# Refining a nanobody against a plasmid stabilization protein

The starting design is a 126-residue nanobody (VHH) with no well-defined position on its target, a plasmid stabilization protein from Flavobacteriales. Nothing here is assayed: every structure and every effect on binding is a model's prediction.

Target sequence: MKFKVLADPRVQLDLQEAMDFLKSRRKGLELRFIADYKNCLRILGTNPFFDVRYNEIRCLPLQVFKYLIRFKVDEENKTVIVITVISTYRDPKTSWLQK

Starting nanobody: QVQLVESGGGLVQAGGSLRLSCAASGRTASYYDMGWFRQAQGKEREFVATISPGGSYTYYTNSVKGRFTISRDDATNTVYLQMNSLKPEDTAIYYCAAERSIFTLDPDNLEQYAYWGQGTQVTVSS

Folding the sequences together gives this model.
Amino acid sequence: MKFKVLADPRVQLDLQEAMDFLKSRRKGLELRFIADYKNCLRILGTNPFFDVRYNEIRCLPLQVFKYLIRFKVDEENKTVIVITVISTYRDPKTSWLQK
Amino acid sequence: QVQLVESGGGLVQAGGSLRLSCAASGRTASYYDMGWFRQAQGKEREFVATISPGGSYTYYTNSVKGRFTISRDDATNTVYLQMNSLKPEDTAIYYCAAERSIFTLDPDNLEQYAYWGQGTQVTVSS
Repeated sequence: MKFKVLADPRVQLDLQEAMDFLKSRRKGLELRFIADYKNCLRILGTNPFFDVRYNEIRCLPLQVFKYLIRFKVDEENKTVIVITVISTYRDPKTSWLQK
Repeated sequence: QVQLVESGGGLVQAGGSLRLSCAASGRTASYYDMGWFRQAQGKEREFVATISPGGSYTYYTNSVKGRFTISRDDATNTVYLQMNSLKPEDTAIYYCAAERSIFTLDPDNLEQYAYWGQGTQVTVSS
């Protein structure tokens, strides 16, 4: 079953911020980040039913870069909606585990 | 803004080969999925192939699998379509396209592509 993957307009800002940061660290890293992100979208398009974390939001980490895709699934319309893309350095789940 | 210019079309005998090129210009062209579409006389434009940034993912319509190969050279912002074992039904105007947004995924949908070239004619004689 194939899902269309859409994104909240805020995601454009999230991705641009990540790309600008990575480009500033080394030219070309932003291309690898885009490839990693798009690969994750393909995974979501094939099977988006990762566990719900909270408030109907599910998460998928990028494979190479330390970023997390937060998304919802509209099963009725066969659509994944990406809500935000955030750095995992401040993932609340990871932070509380470091007691 | 992305500008796309196709080349490499022409007349070829059935069973022959052609290589189409798409020169992309403009900022961030290398960030987008790129695709090839085709439009035969009297038909709607249809999806042929798509390729991700860096070339790590490719996707083809069933009728061209095993015969066509999409590739890209991000250093020159050029996308290629190698077409082998051509058939008369491959006759069409071939268009290069760049996706509207890197944030979404629906690669065989025309509405996912915002930038289009002028097209290059491919004619396959029987």

Each round makes one substitution in the baseline, the best design so far. Residues are numbered sequentially along each chain rather than by an antibody scheme, and CDR1, CDR2 and CDR3 are the nanobody's binding loops.

## Round 1

T to Y at position 104, in CDR3, leaves predicted affinity flat. Neither version settles convincingly on the target, so there are no reliable contacts to compare. A larger, aromatic side chain here is not enough to define an interface, and T104 stays.

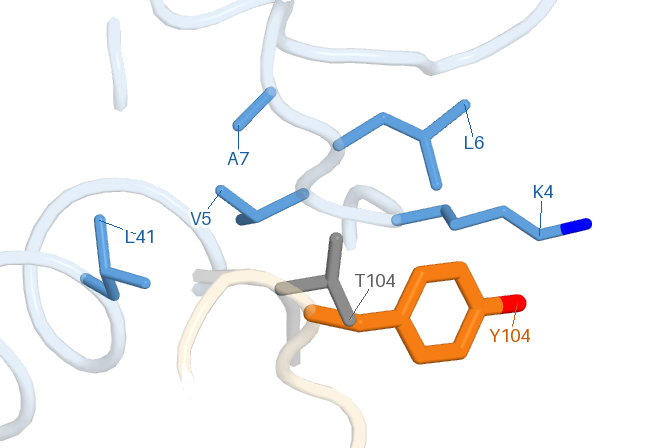
T to Y at position 104, with the old side chain in gray, the new one in orange, and target K4, V5, L6, A7 and L41 in blue. Each close-up shows one of several predicted models, with close polar atoms joined by dashes; a bond that most other predictions lack is treated as absent in the text.

## Round 2

Swap D to Y at position 106, in CDR3, and the nanobody ends up a far stronger predicted binder. It now takes a definite position, with Y106 lying against target K4 and L6 on a strand. An aromatic ring can cover both leucine and the hydrocarbon stem of lysine, which may give the loop a foothold. This design becomes the baseline.

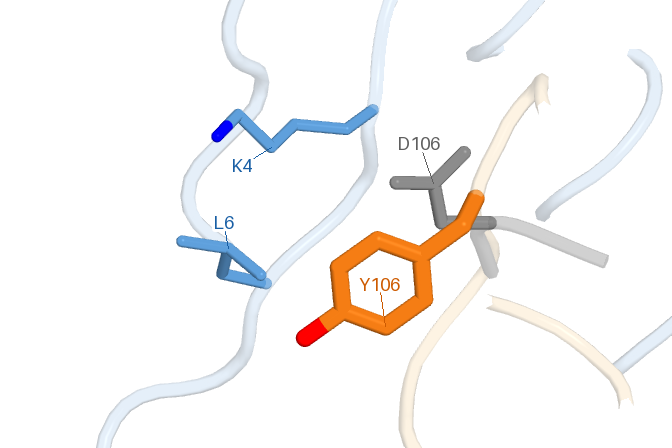
D to Y at position 106, with target K4 and L6.

## Round 3

The short version for Q to D at position 112, in CDR3: likely far worse binding. Q112 only grazes target K38, yet with D112 the nanobody loses its defined position. An acid near a lysine might look attractive, and so faint an original contact does not explain the drop. Q112 stays.

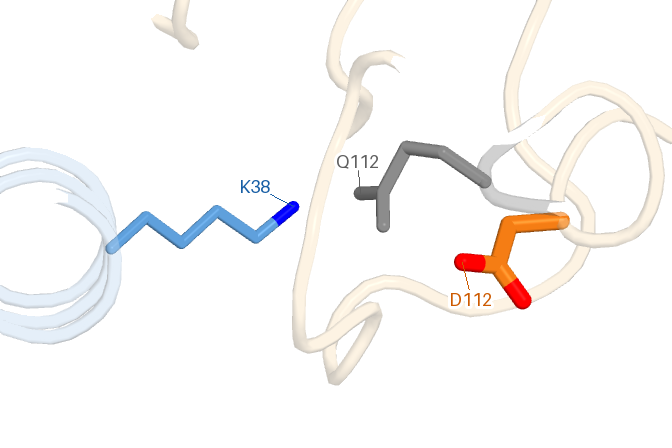
Q to D at position 112, with target K38.

## Round 4

For Y to S at position 59, in CDR2, predicted binding is steady. Y59 brushes target N39 and R42, while the short serine makes no lasting contact. Elsewhere, binder Y57 comes to rest on target R42, and binder S101 loses a backbone hydrogen bond to target K38. These shifts may offset each other. The baseline keeps Y59.

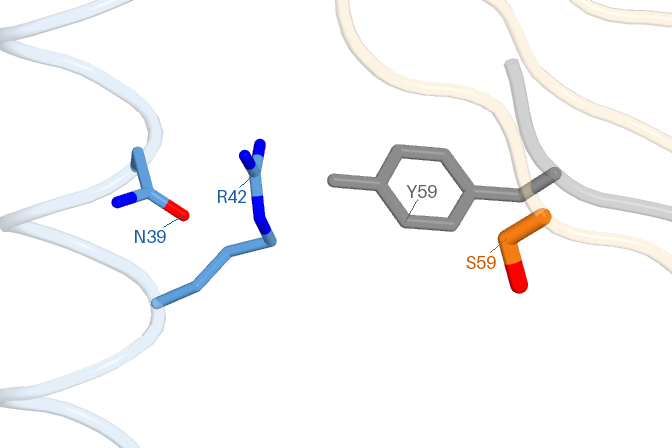
Y to S at position 59, with target N39 and R42.

## Round 5

With S to G at position 52, in CDR2, the design is predicted to outperform the baseline. S52 only skims target A35, and glycine makes no stable contact, so the informative changes lie elsewhere.

Binder D33 gains a salt bridge to target K38, and binder Y57 shifts from target N39 to R42, where it both packs and hydrogen-bonds. Binder S101 and T104 lose backbone hydrogen bonds to K38. Removing a side chain may give neighboring residues room to settle against the target helix. G52 is carried forward.

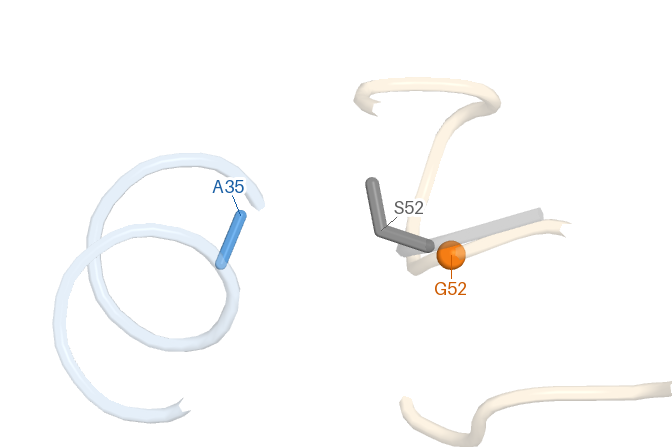
S to G at position 52, with target A35.

## Round 6

L to W at position 105, in CDR3, moves predicted affinity up. Both residues contact target V5, L41 and R42 and form a backbone-to-backbone hydrogen bond with V5. Tryptophan gives up target M1 but reaches K2 and G45, suggesting that its broad ring better fills the space between strand and helix.

The other loops adjust too. Binder Y31 gains a hydrogen bond to target E30, and binder P53 trades target L31 for A35 and K38. Binder D33 loses a salt bridge to target R42, and binder Y57 leaves target A35. W105 joins the baseline.

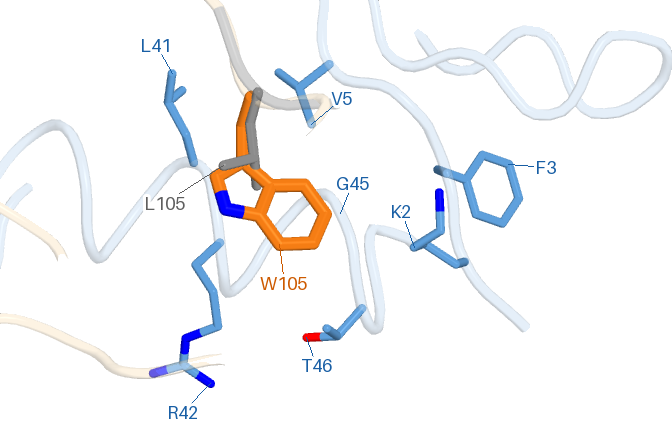
L to W at position 105, with target residues including K2, V5, L41, R42 and G45.

## Round 7

Change Y to K at position 57, in CDR2, and the result is a weaker predicted binder. Tyrosine lies across target K38, N39 and R42, whereas lysine hardly reaches N39. The likely costs are the lost ring and a positive charge beside two basic residues.

Binder Y31 and S56 also lose their hydrogen bonds to the target, and new packing by binder Y106 and P107 does not compensate. Y57 stays.

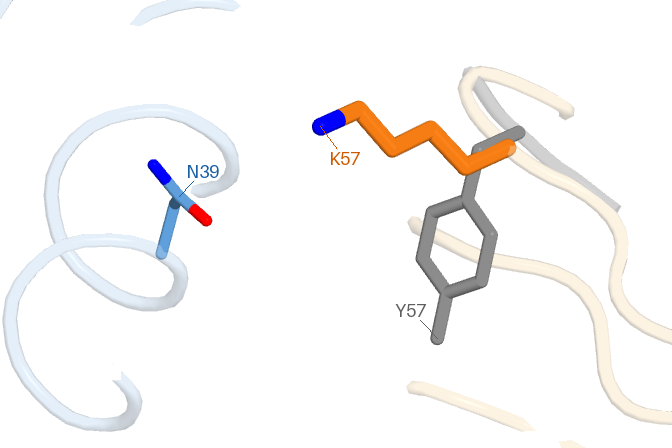
Y to K at position 57, with target N39 and the old binder overlaid on the new pose.

## Round 8

In brief, Y to V at position 31, in CDR1, likely means far worse binding. Tyrosine hydrogen-bonds to target E30 while resting on L31 and I34. Valine, short and without a hydroxyl, keeps only I34, and binder S56 also loses its hold on target A35. The position appears to need both reach and a polar tip, so Y31 remains.

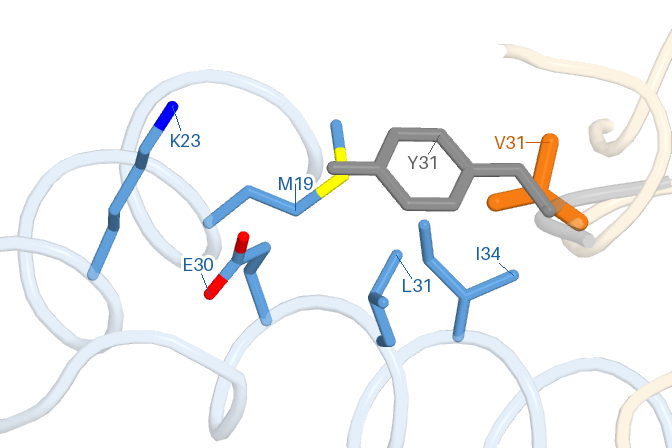
Y to V at position 31, with target residues including E30, L31 and I34.

## Round 9

For Y to Q at position 57, computed binding is much lower. Glutamine touches target N39 and hydrogen-bonds to R42, but no longer packs against K38 or R42. Binder S56 also lets go of target A35.

Because glutamine is neutral, charge repulsion cannot account for both substitutions at this position. The missing aromatic face is the likelier shared cause. Y57 is kept.

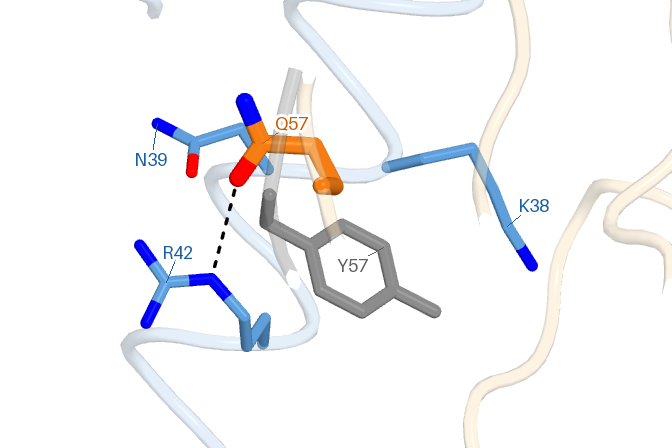
Y to Q at position 57, with target K38, N39 and R42.

## Round 10

With D to E at position 33, in CDR1, the design is expected to underperform the baseline. Aspartate forms a salt bridge with target K38, while glutamate, with the same charge and an extra methylene, finds no steady partner.

Binder S56 and Y57 lose contacts with the helix, although binder Y106 and P107 gain some near the target's N-terminus. The salt bridge seems to depend on length as well as charge. D33 stays.

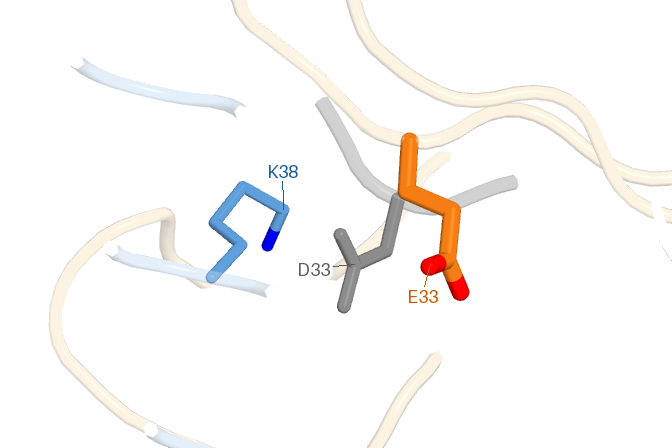
D to E at position 33, with target K38.

## Round 11

S to L at position 56, in CDR2, sends predicted affinity sharply down. Both side chains sit against target A35, but only serine has a hydroxyl to hydrogen-bond with its backbone. Losing that bond is the simplest explanation, and added hydrophobic surface does not replace it. The baseline keeps S56.

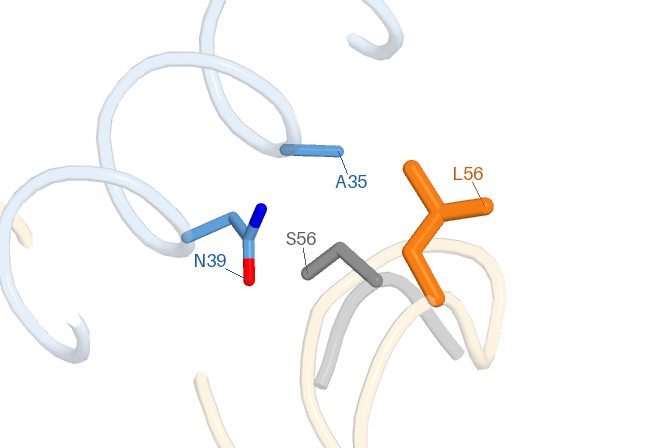
S to L at position 56, with target A35 and N39.

## Round 12

Swap P to I at position 53, in CDR2, and the modelled binder ends up far weaker. Proline nestles against target I34, A35 and K38, while isoleucine exchanges K38 for L31. Binder S56 loses target A35, and binder Y57 loses target K38. Proline restricts the backbone, so it may hold the loop in the shape these neighbors need. P53 stays.

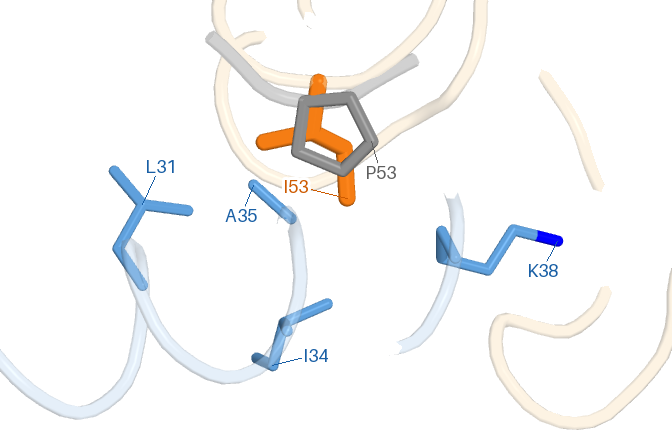
P to I at position 53, with target L31, I34, A35 and K38.

## Round 13

The short version for Y to D at position 106: likely better binding. In this baseline, Y106 rests only on target K4, without its earlier L6 contact. Aspartate keeps K4 and adds a salt bridge to target K2, and it is carried forward.

This reverses round 2. With G52 and W105 present, the nanobody may no longer need the ring as a foothold, leaving an acid better suited to these lysines. A residue's value can change as the design around it changes.

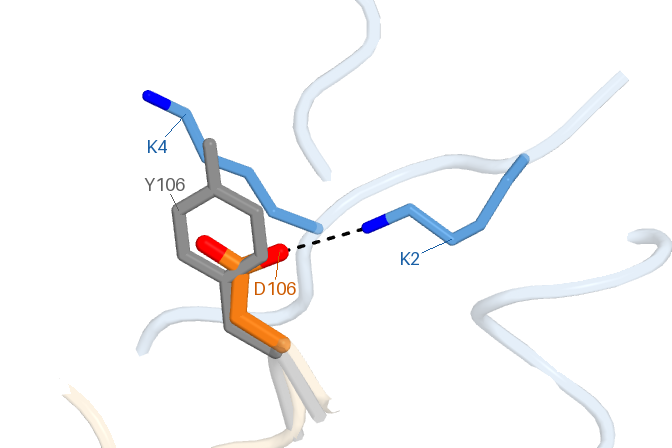
Y to D at position 106, with target K2 and K4.

## Round 14

For P to K at position 53, predicted binding is far lower. Proline's packing against target I34, A35 and K38 shrinks to a glancing touch on A35, and binder Y31 and S56 lose their hydrogen bonds. A positive charge near target K38 may hurt, but neutral isoleucine also fares badly, which points to proline's compact, rigid shape. P53 remains.

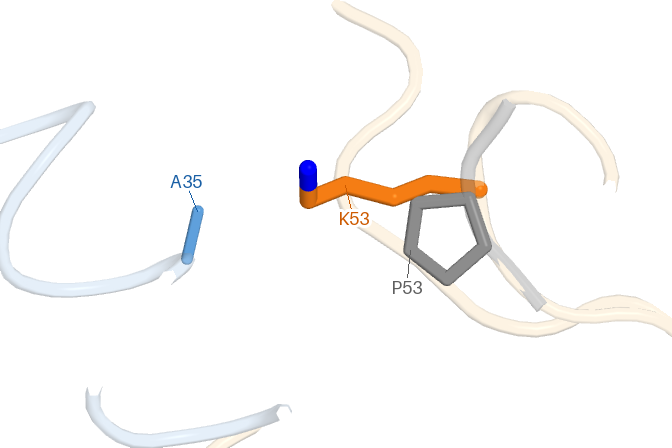
P to K at position 53, with target A35 and the old binder overlaid on the new pose.

## Round 15

With S to N at position 30, in CDR1, the design roughly matches the baseline in predicted binding. Serine leans on target L31, and asparagine touches it only lightly. That contact appears to contribute little. With no clear gain, S30 stays.

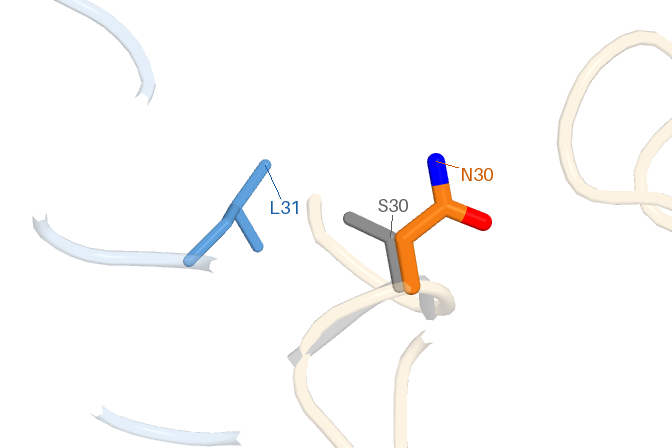
S to N at position 30, with target L31.

## Round 16

T to I at position 104 moves predicted affinity down. Both residues lie against target L6 and hydrogen-bond through their backbone to target K38, and binder P107 even gains contact with target K2. Isoleucine is bulkier and lacks the hydroxyl, but the contacts do not explain the decline. T104 is kept.

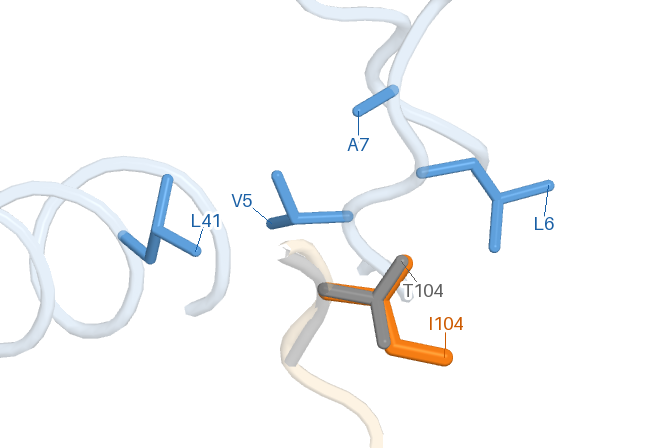
T to I at position 104, with target V5, L6, A7 and L41.

## Round 17

Change S to F at position 56 and the nanobody becomes a weaker predicted binder. Phenylalanine still meets target A35 but cannot make serine's hydrogen bond to its backbone, and binder Y59 loses contact with target T46. The smaller leucine lacks the same bond and suffers a larger drop, so the missing hydroxyl is a better shared explanation than size alone. S56 stays.

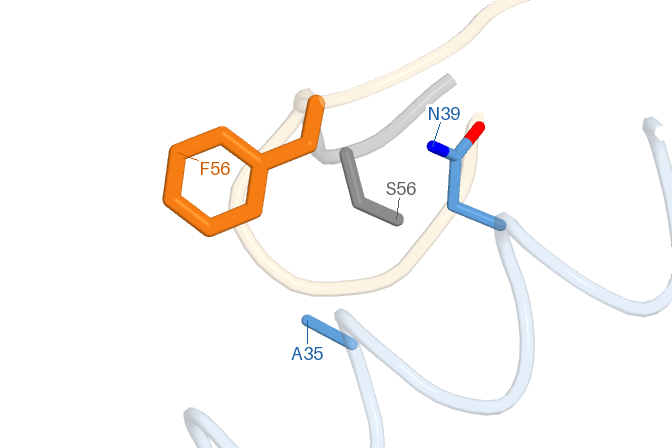
S to F at position 56, with target A35 and N39.

## The final design

The best design is the baseline from round 13: QVQLVESGGGLVQAGGSLRLSCAASGRTASYYDMGWFRQAQGKEREFVATIGPGGSYTYYTNSVKGRFTISRDDATNTVYLQMNSLKPEDTAIYYCAAERSIFTWDPDNLEQYAYWGQGTQVTVSS

It is predicted to bind far better than the starting nanobody, with a confidently modelled interface. It differs from the start only by S to G at position 52 and L to W at position 105, since position 106 returns to aspartate.

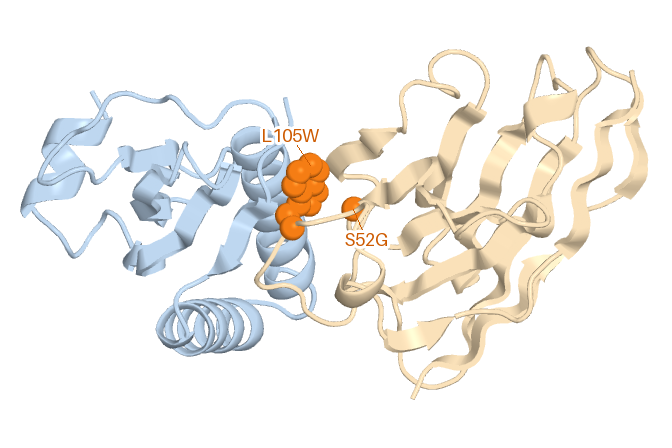
The final complex, with the target in pale blue, the nanobody in pale orange, and the side chains that differ from the start as orange spheres.

## What this target wants from a binder

Along the target helix, the predictions favor acids around target K38, supplied by binder D33 and E99, flanked by aromatic residues. Binder Y31 covers target L31 and I34 while hydrogen-bonding to E30, and binder Y57 spans target K38, N39 and R42. Nearby in CDR2, compact residues are favored: G52 apparently for room, P53 for shape, and S56 for its hydrogen bond to the backbone of target A35.

In CDR3, the predictions favor tryptophan at position 105, between strand and helix, with threonine before it. Binder I102 adds hydrophobic contact with target M19 and I34, and binder F103 with target Q12 and L15. Once the nanobody is seated, its acidic D106 and D108 pair with target K2.

The predictions argue against removing the rings at binder positions 31 and 57, replacing P53, lengthening the acid at 33, placing hydrophobic residues at 56, or using isoleucine at 104 or aspartate at 112. Positions 30 and 59 tolerate the substitutions tried, though each is tested in only one baseline.